Changing a nanobody against a putative acetyl transferase

Target, a putative acetyl transferase from Enterobacteriaceae: MKRTGFYAARFNERLLGAVRVTLSGTQGALDSLRVRDVTRRRGVGQYLVEEVIRDNPNVSSWWMADVGVEDRGVMAAFMQALGFTAQHDGWEKR

Starting nanobody: QGQLVESGGGLVQPGGSLRLSCADAGDGFSLHNMAWYRQAPGKERELVARIFTGGLEFYADFVKGRFTISRDNAKSTLYLQMNSLKPEDTAMYYCARPDLVYNTVAYWGQGTRVTVSA

In silico complex, binder last:
Amino acid sequence: MKRTGFYAARFNERLLGAVRVTLSGTQGALDSLRVRDVTRRRGVGQYLVEEVIRDNPNVSSWWMADVGVEDRGVMAAFMQALGFTAQHDGWEKR
Amino acid sequence: QGQLVESGGGLVQPGGSLRLSCADAGDGFSLHNMAWYRQAPGKERELVARIFTGGLEFYADFVKGRFTISRDNAKSTLYLQMNSLKPEDTAMYYCARPDLVYNTVAYWGQGTRVTVSA
Repeated sequence: MKRTGFYAARFNERLLGAVRVTLSGTQGALDSLRVRDVTRRRGVGQYLVEEVIRDNPNVSSWWMADVGVEDRGVMAAFMQALGFTAQHDGWEKR
Repeated sequence: QGQLVESGGGLVQPGGSLRLSCADAGDGFSLHNMAWYRQAPGKERELVARIFTGGLEFYADFVKGRFTISRDNAKSTLYLQMNSLKPEDTAMYYCARPDLVYNTVAYWGQGTRVTVSA
């Protein structure tokens, strides 16, 4: 059964970032990752993804579609730091 | 079960707002994740939002940015700010203290009723 929800990181009532998560069995998908500030995205984005994975210990594989970053090198570094591997149309972490 | 007391429910027109409160008389409020659930007539109780001890928040998809969960550890109180209310939001809303065991709830409040009707 699919279940979809949003994780949000908030500090002093300011929304710093959010990501949508869809869970199906032992598979998880992340999309719509949004971070308020480019500098904060490197840290807040990593925090969000890491916390989502930590919060769902029953998920054995994760998928993420492109995150809308203009610089493909920056996106690749971000995804690789999170342990994702490039695939045809997105990123996978096992 | 008498440790969580919800309030702030009521009758509101579509598009309106309500702020639910949940007073936690139990000890160690700041050490626990907290959650709001709801149950519409004839439906199963469903998670609305969860707030973690570290401040991370989770929202079910149907919330669509309309609700915000928050907590005040000094007052041992959990809140749910509900905006842009729809008739589909009509339900009994429950405060919950999740168990340390994954996907379970240690105990529930008595609930507060929210009715969204013209």

The site combined a target strand, around T4 to R10, with a helix carrying Y47, E51 and D55. Binder E57 and Y59 in CDR2 and framework D61 made backbone-to-backbone hydrogen bonds with target A8, F6 and T4 respectively, while binder F52, L56 and F58 gathered around target Y7. Numbering is sequential along each chain, with no antibody scheme. All structures and binding effects here were computed, so treat them as plausible guesses rather than measurements.

Mutant 1. Grafting F to R at position 52, E to I at 57 and Y to W at 59 onto the starting design loosened its predicted grip. Binder R52 formed a salt bridge with target D55 but gave up the packing on Y7. I57 kept its backbone bond but could not pair with the charge of target R10. These losses apparently outweighed W59's new contacts with target F6 and A8.

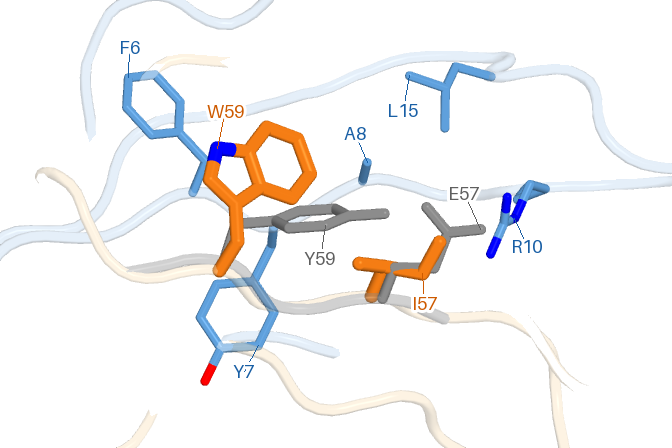
E to I at 57 and Y to W at 59 beside target F6, A8 and R10, with old side chains gray, new ones orange and target residues blue. The close-ups each come from a single predicted structure, whose polar contacts are dashed; the text counts only contacts that most of the models share.

Mutant 2. The pair L to Y at position 56 and Y to W at 59 was predicted to fall far short of the starting design. Binder L56 had nestled among target Y7, A9, Y47 and E51, and the mutant could not be placed reliably. Tyrosine may have been too bulky for that space between strand and helix.

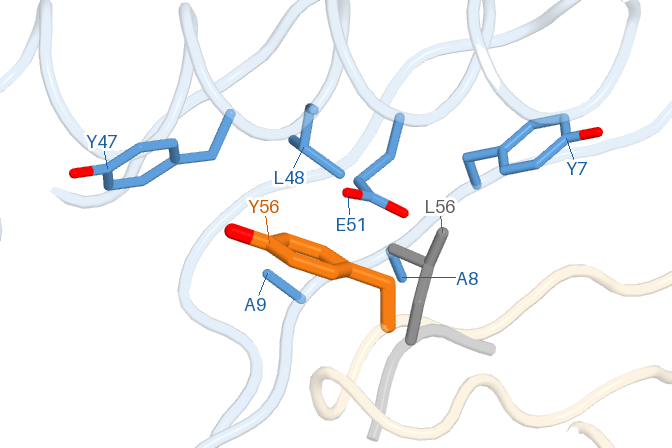
L to Y at 56 among target Y7, A9, Y47 and E51.

Mutant 3. In this binder, L to I at position 56, Y to G at 59 and Y to W at 102 reduced predicted binding, leaving the pose uncertain. Glycine may have made the segment paired with target F6 too flexible, and tryptophan may have disturbed binder Y102's contacts with target P57 and N58.

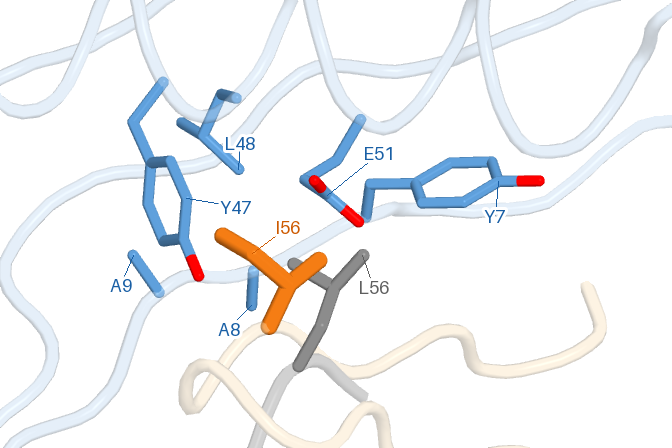
L to I at 56 near target Y7, Y47 and E51.

Mutant 4. With E to D at position 57 and F to N at 58 in place, modelled engagement was far worse than at the start. No dependable complex emerged. The shorter aspartate may have struggled to reach target R10, and asparagine lacked the ring that had covered target G5, F6 and Y7.

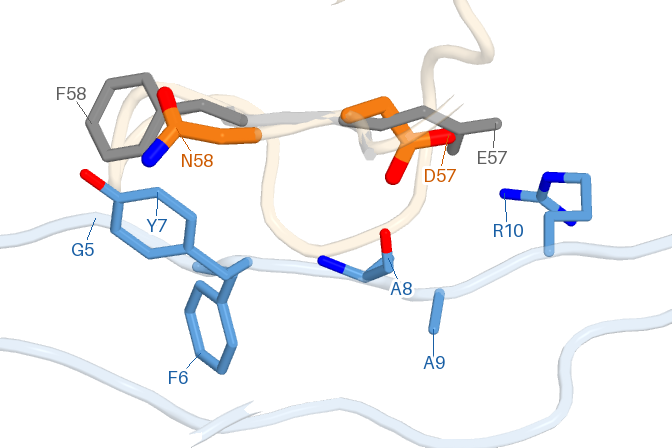
E to D at 57 and F to N at 58, overlaid on the earlier pose beside target G5 through R10.

Mutant 5. Putting E to A at position 57 and F to T at 58 into the starting design greatly weakened its expected hold. The acid facing target R10 and the ring against target Y7 were both gone, which could explain why the nanobody found no convincing position.

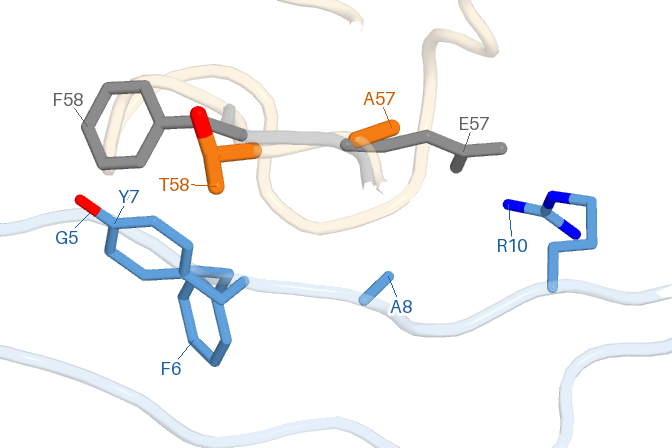
E to A at 57 and F to T at 58 on the earlier pose, with target F6, Y7 and R10.

Mutant 6. The combination of L to F at position 56 and Y to H at 59 ranked far below the starting design in predicted binding. There were no trustworthy new contacts to inspect, but a rigid ring at 56 may again have crowded target Y7 and Y47.

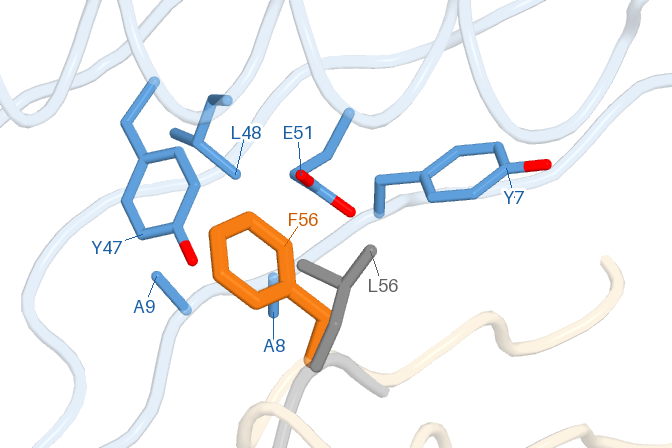
L to F at 56 beside target Y7, Y47 and L48.

Mutant 7. Changing E to W at position 57 and F to T at 58 sharply reduced computed binding, and the docking was unresolved. As in mutant 5, the charge partner for target R10 and the ring at 58 were lost together. Extra bulk at 57 apparently did not compensate.

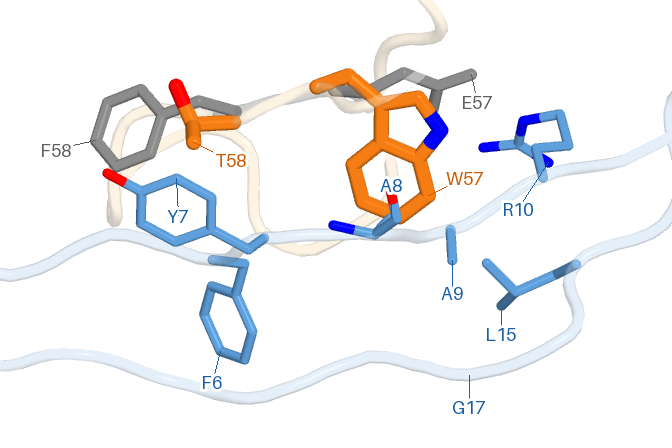
E to W at 57 and F to T at 58 on the earlier pose, near target Y7, R10 and L15.

Mutant 8. With L to W at position 56, Y to V at 59 and Y to M at 102, the target was predicted to be engaged far less well than at the start. No clear pose formed. Overfilling the leucine's space beside target Y7 was one possible cause, and losing the hydrogen bond to target N58 another.

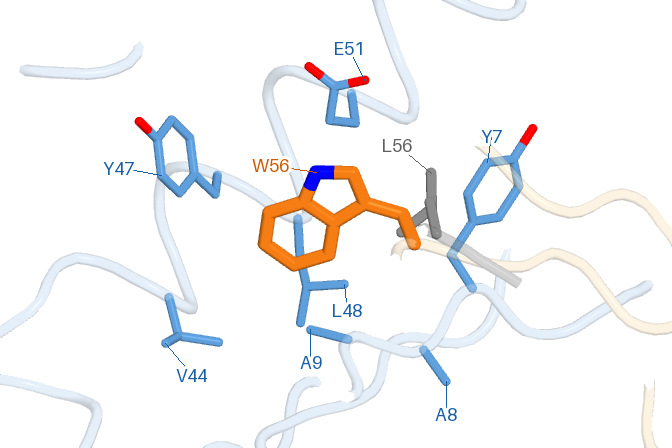
L to W at 56 among target Y7, V44, Y47 and L48.

Mutant 9. Grafting Y to R at position 59 and N to W at 103 onto the starting design loosened its modelled grip. Binder Y59 had bonded to target F6 through its backbone, and N103 had only grazed target R3. Those contacts did not explain the loss, and the new pose was unreliable.

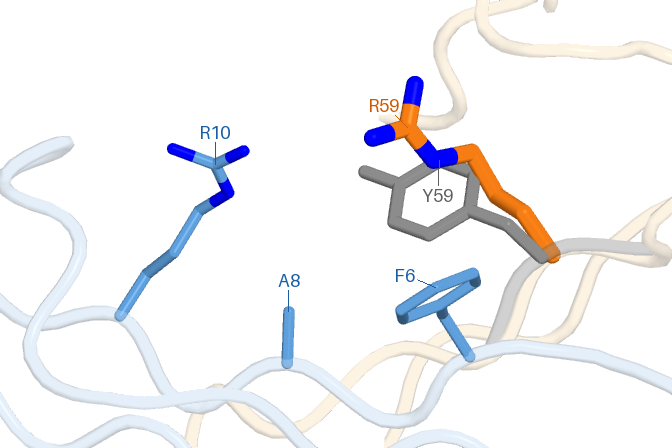
Y to R at 59 beside target F6, A8 and R10.

Mutant 10. The pair L to S at position 31 and G to R at 54 was predicted to outperform the starting design. Binder G54 had only brushed target Y47, whereas the arginine made a hydrogen bond to it involving the backbone. Binder G55 also gained a backbone bond with target R10. Position 31 made no lasting contact either way, so 54 was the likelier contributor. Both changes were carried forward.

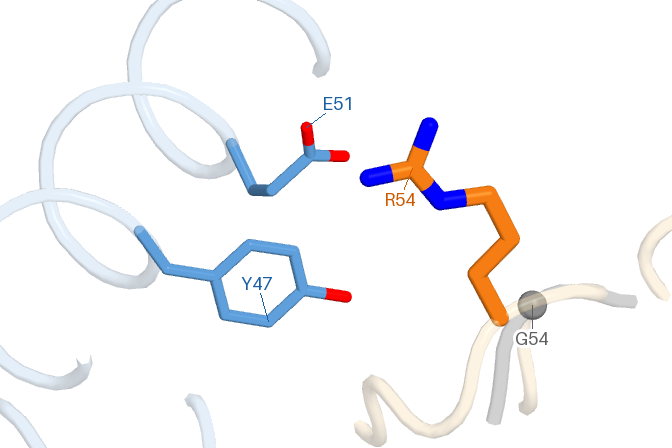
G to R at 54 near target Y47 and E51.

Mutant 11. In this new binder, N to H at position 33, F to L at 52 and F to H at 58 boosted predicted binding, and all three were kept. Binder H33 lightly touched target D55, L52 kept D55 but left Y7, and H58 retained only Y7. Binder L56 gained packing on target A8 and A9, while G55 lost its bond to target R10 and Y102 its packing on target P57 and N58. This mixed exchange did not clearly explain the gain.

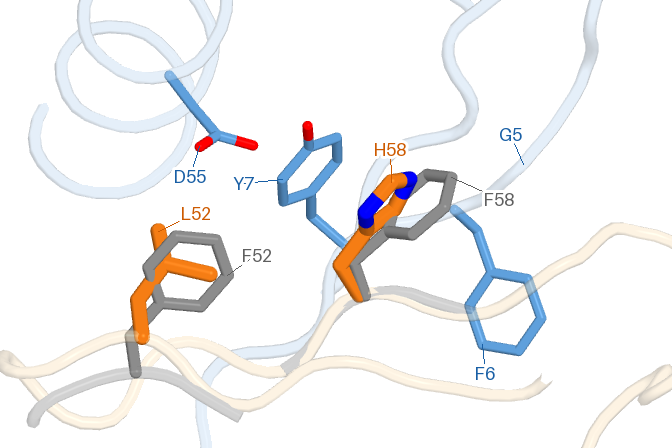
F to L at 52 and F to H at 58 with target G5, F6, Y7 and D55.

Mutant 12. With R to S at position 50 and Y to W at 102 in place, predicted engagement was far worse than for mutant 11, the best design so far. Binder R50 had formed a salt bridge with target D55, and Y102 a hydrogen bond with target R3. Losing either might explain the lack of a settled pose.

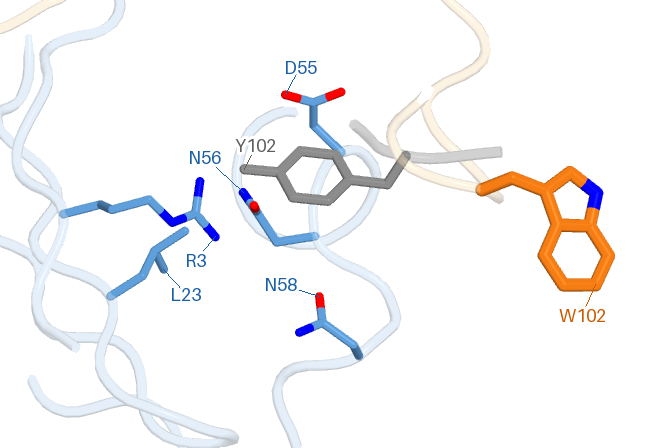
Y to W at 102, overlaid on the earlier pose near target R3, D55 and N58.

Mutant 13. Adding R to K at position 54, E to I at 57 and Y to S at 59 to the best design so far greatly loosened its computed grip and left its placement doubtful. Binder R54 had by then paired with target E51, and Y59 rested on target F6. Lysine preserved the charge, so losing the acid opposite target R10 or the ring at 59 seemed likelier causes.

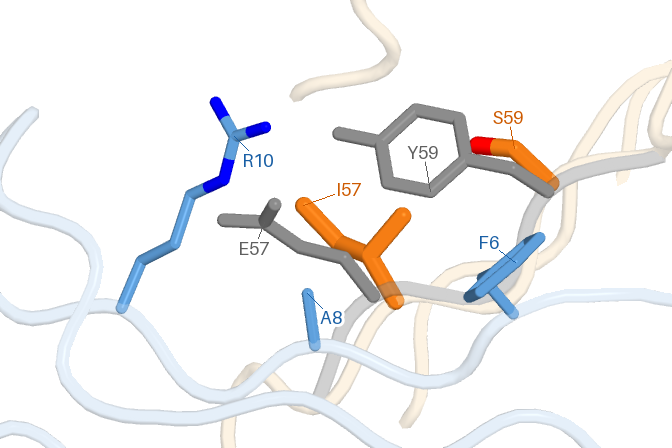
E to I at 57 and Y to S at 59 beside target F6, A8 and R10.

Mutant 14. The set L to G at position 52, R to Y at 54 and L to Y at 56 was predicted to trail the best design so far by a wide margin, with no credible pose. It removed a side chain touching target D55 and the charge facing target E51, and may also have crowded target Y7.

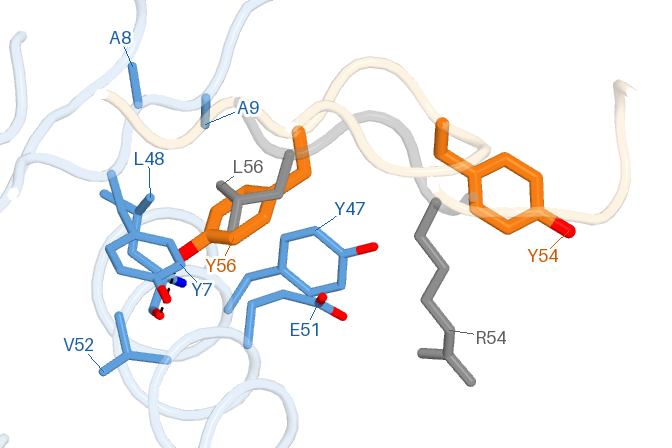
R to Y at 54 and L to Y at 56 near target Y7, Y47 and E51.

Mutant 15. Changing L to F at position 56 and E to K at 57 cut expected binding far below the best design so far. The complex was poorly defined, but lysine probably repelled target R10 where glutamate had attracted it, and 56 again carried a bulky ring.

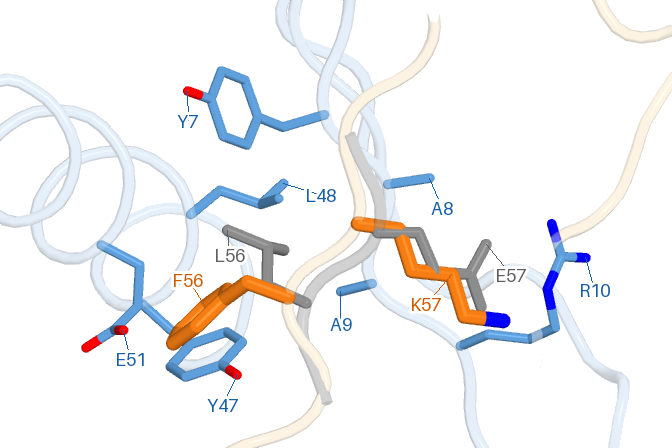
L to F at 56 and E to K at 57 on the earlier pose, with target Y7, R10 and Y47.

Mutant 16. With L to V at position 56 and L to G at 100 in place, predicted engagement was better than for the best design so far, and both changes stayed. Binder V56 kept target Y7 and E51 while trading A8 and A9 for Y47, suggesting that a compact side chain fitted well against the helix. Position 100 had no consistent contact before or after, though an indirect effect through CDR3 remained possible.

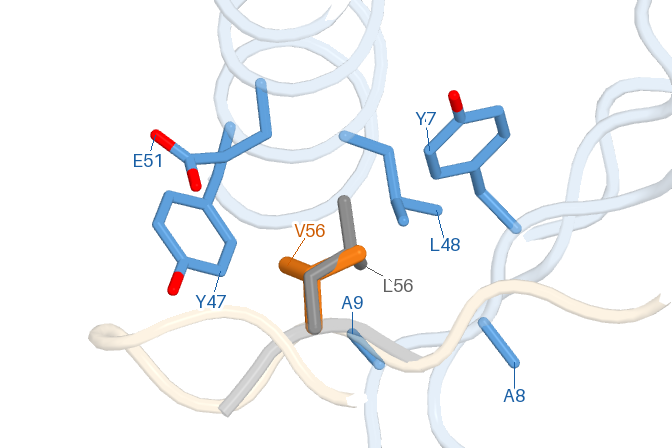
L to V at 56 among target Y7, A8, A9, Y47 and E51.

Mutant 16 was the best overall, with a confidently modelled interface and far better predicted binding than the start.

Its sequence: QGQLVESGGGLVQPGGSLRLSCADAGDGFSSHHMAWYRQAPGKERELVARILTRGVEHYADFVKGRFTISRDNAKSTLYLQMNSLKPEDTAMYYCARPDGVYNTVAYWGQGTRVTVSA

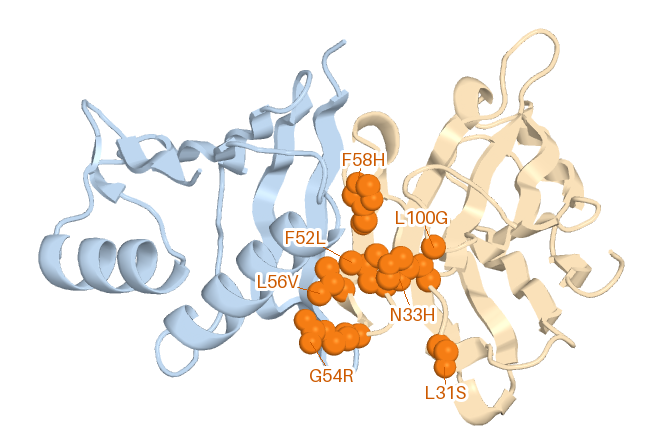
The final complex, with the target pale blue, the binder pale orange and side chains that differ from the start as orange spheres.

No change was tested alone, so the preferences at each position are inferences. The predictions favored backbone pairing from binder 57, 59 and 61 to the target strand, supported by complementary charges: E57 for target R10, R50 for target D55 and R54 for target E51, despite the target's own R54 nearby. They also favored a compact aliphatic residue at 56, leucine at 52, a ring such as histidine at 58, and tyrosines at 59 and 102 against target F6 and R3. The changes to avoid, all seen only in mutants predicted to bind worse, were aromatics at 56, small polar residues without a ring at 58, and replacements of binder R50, E57, Y59 or Y102.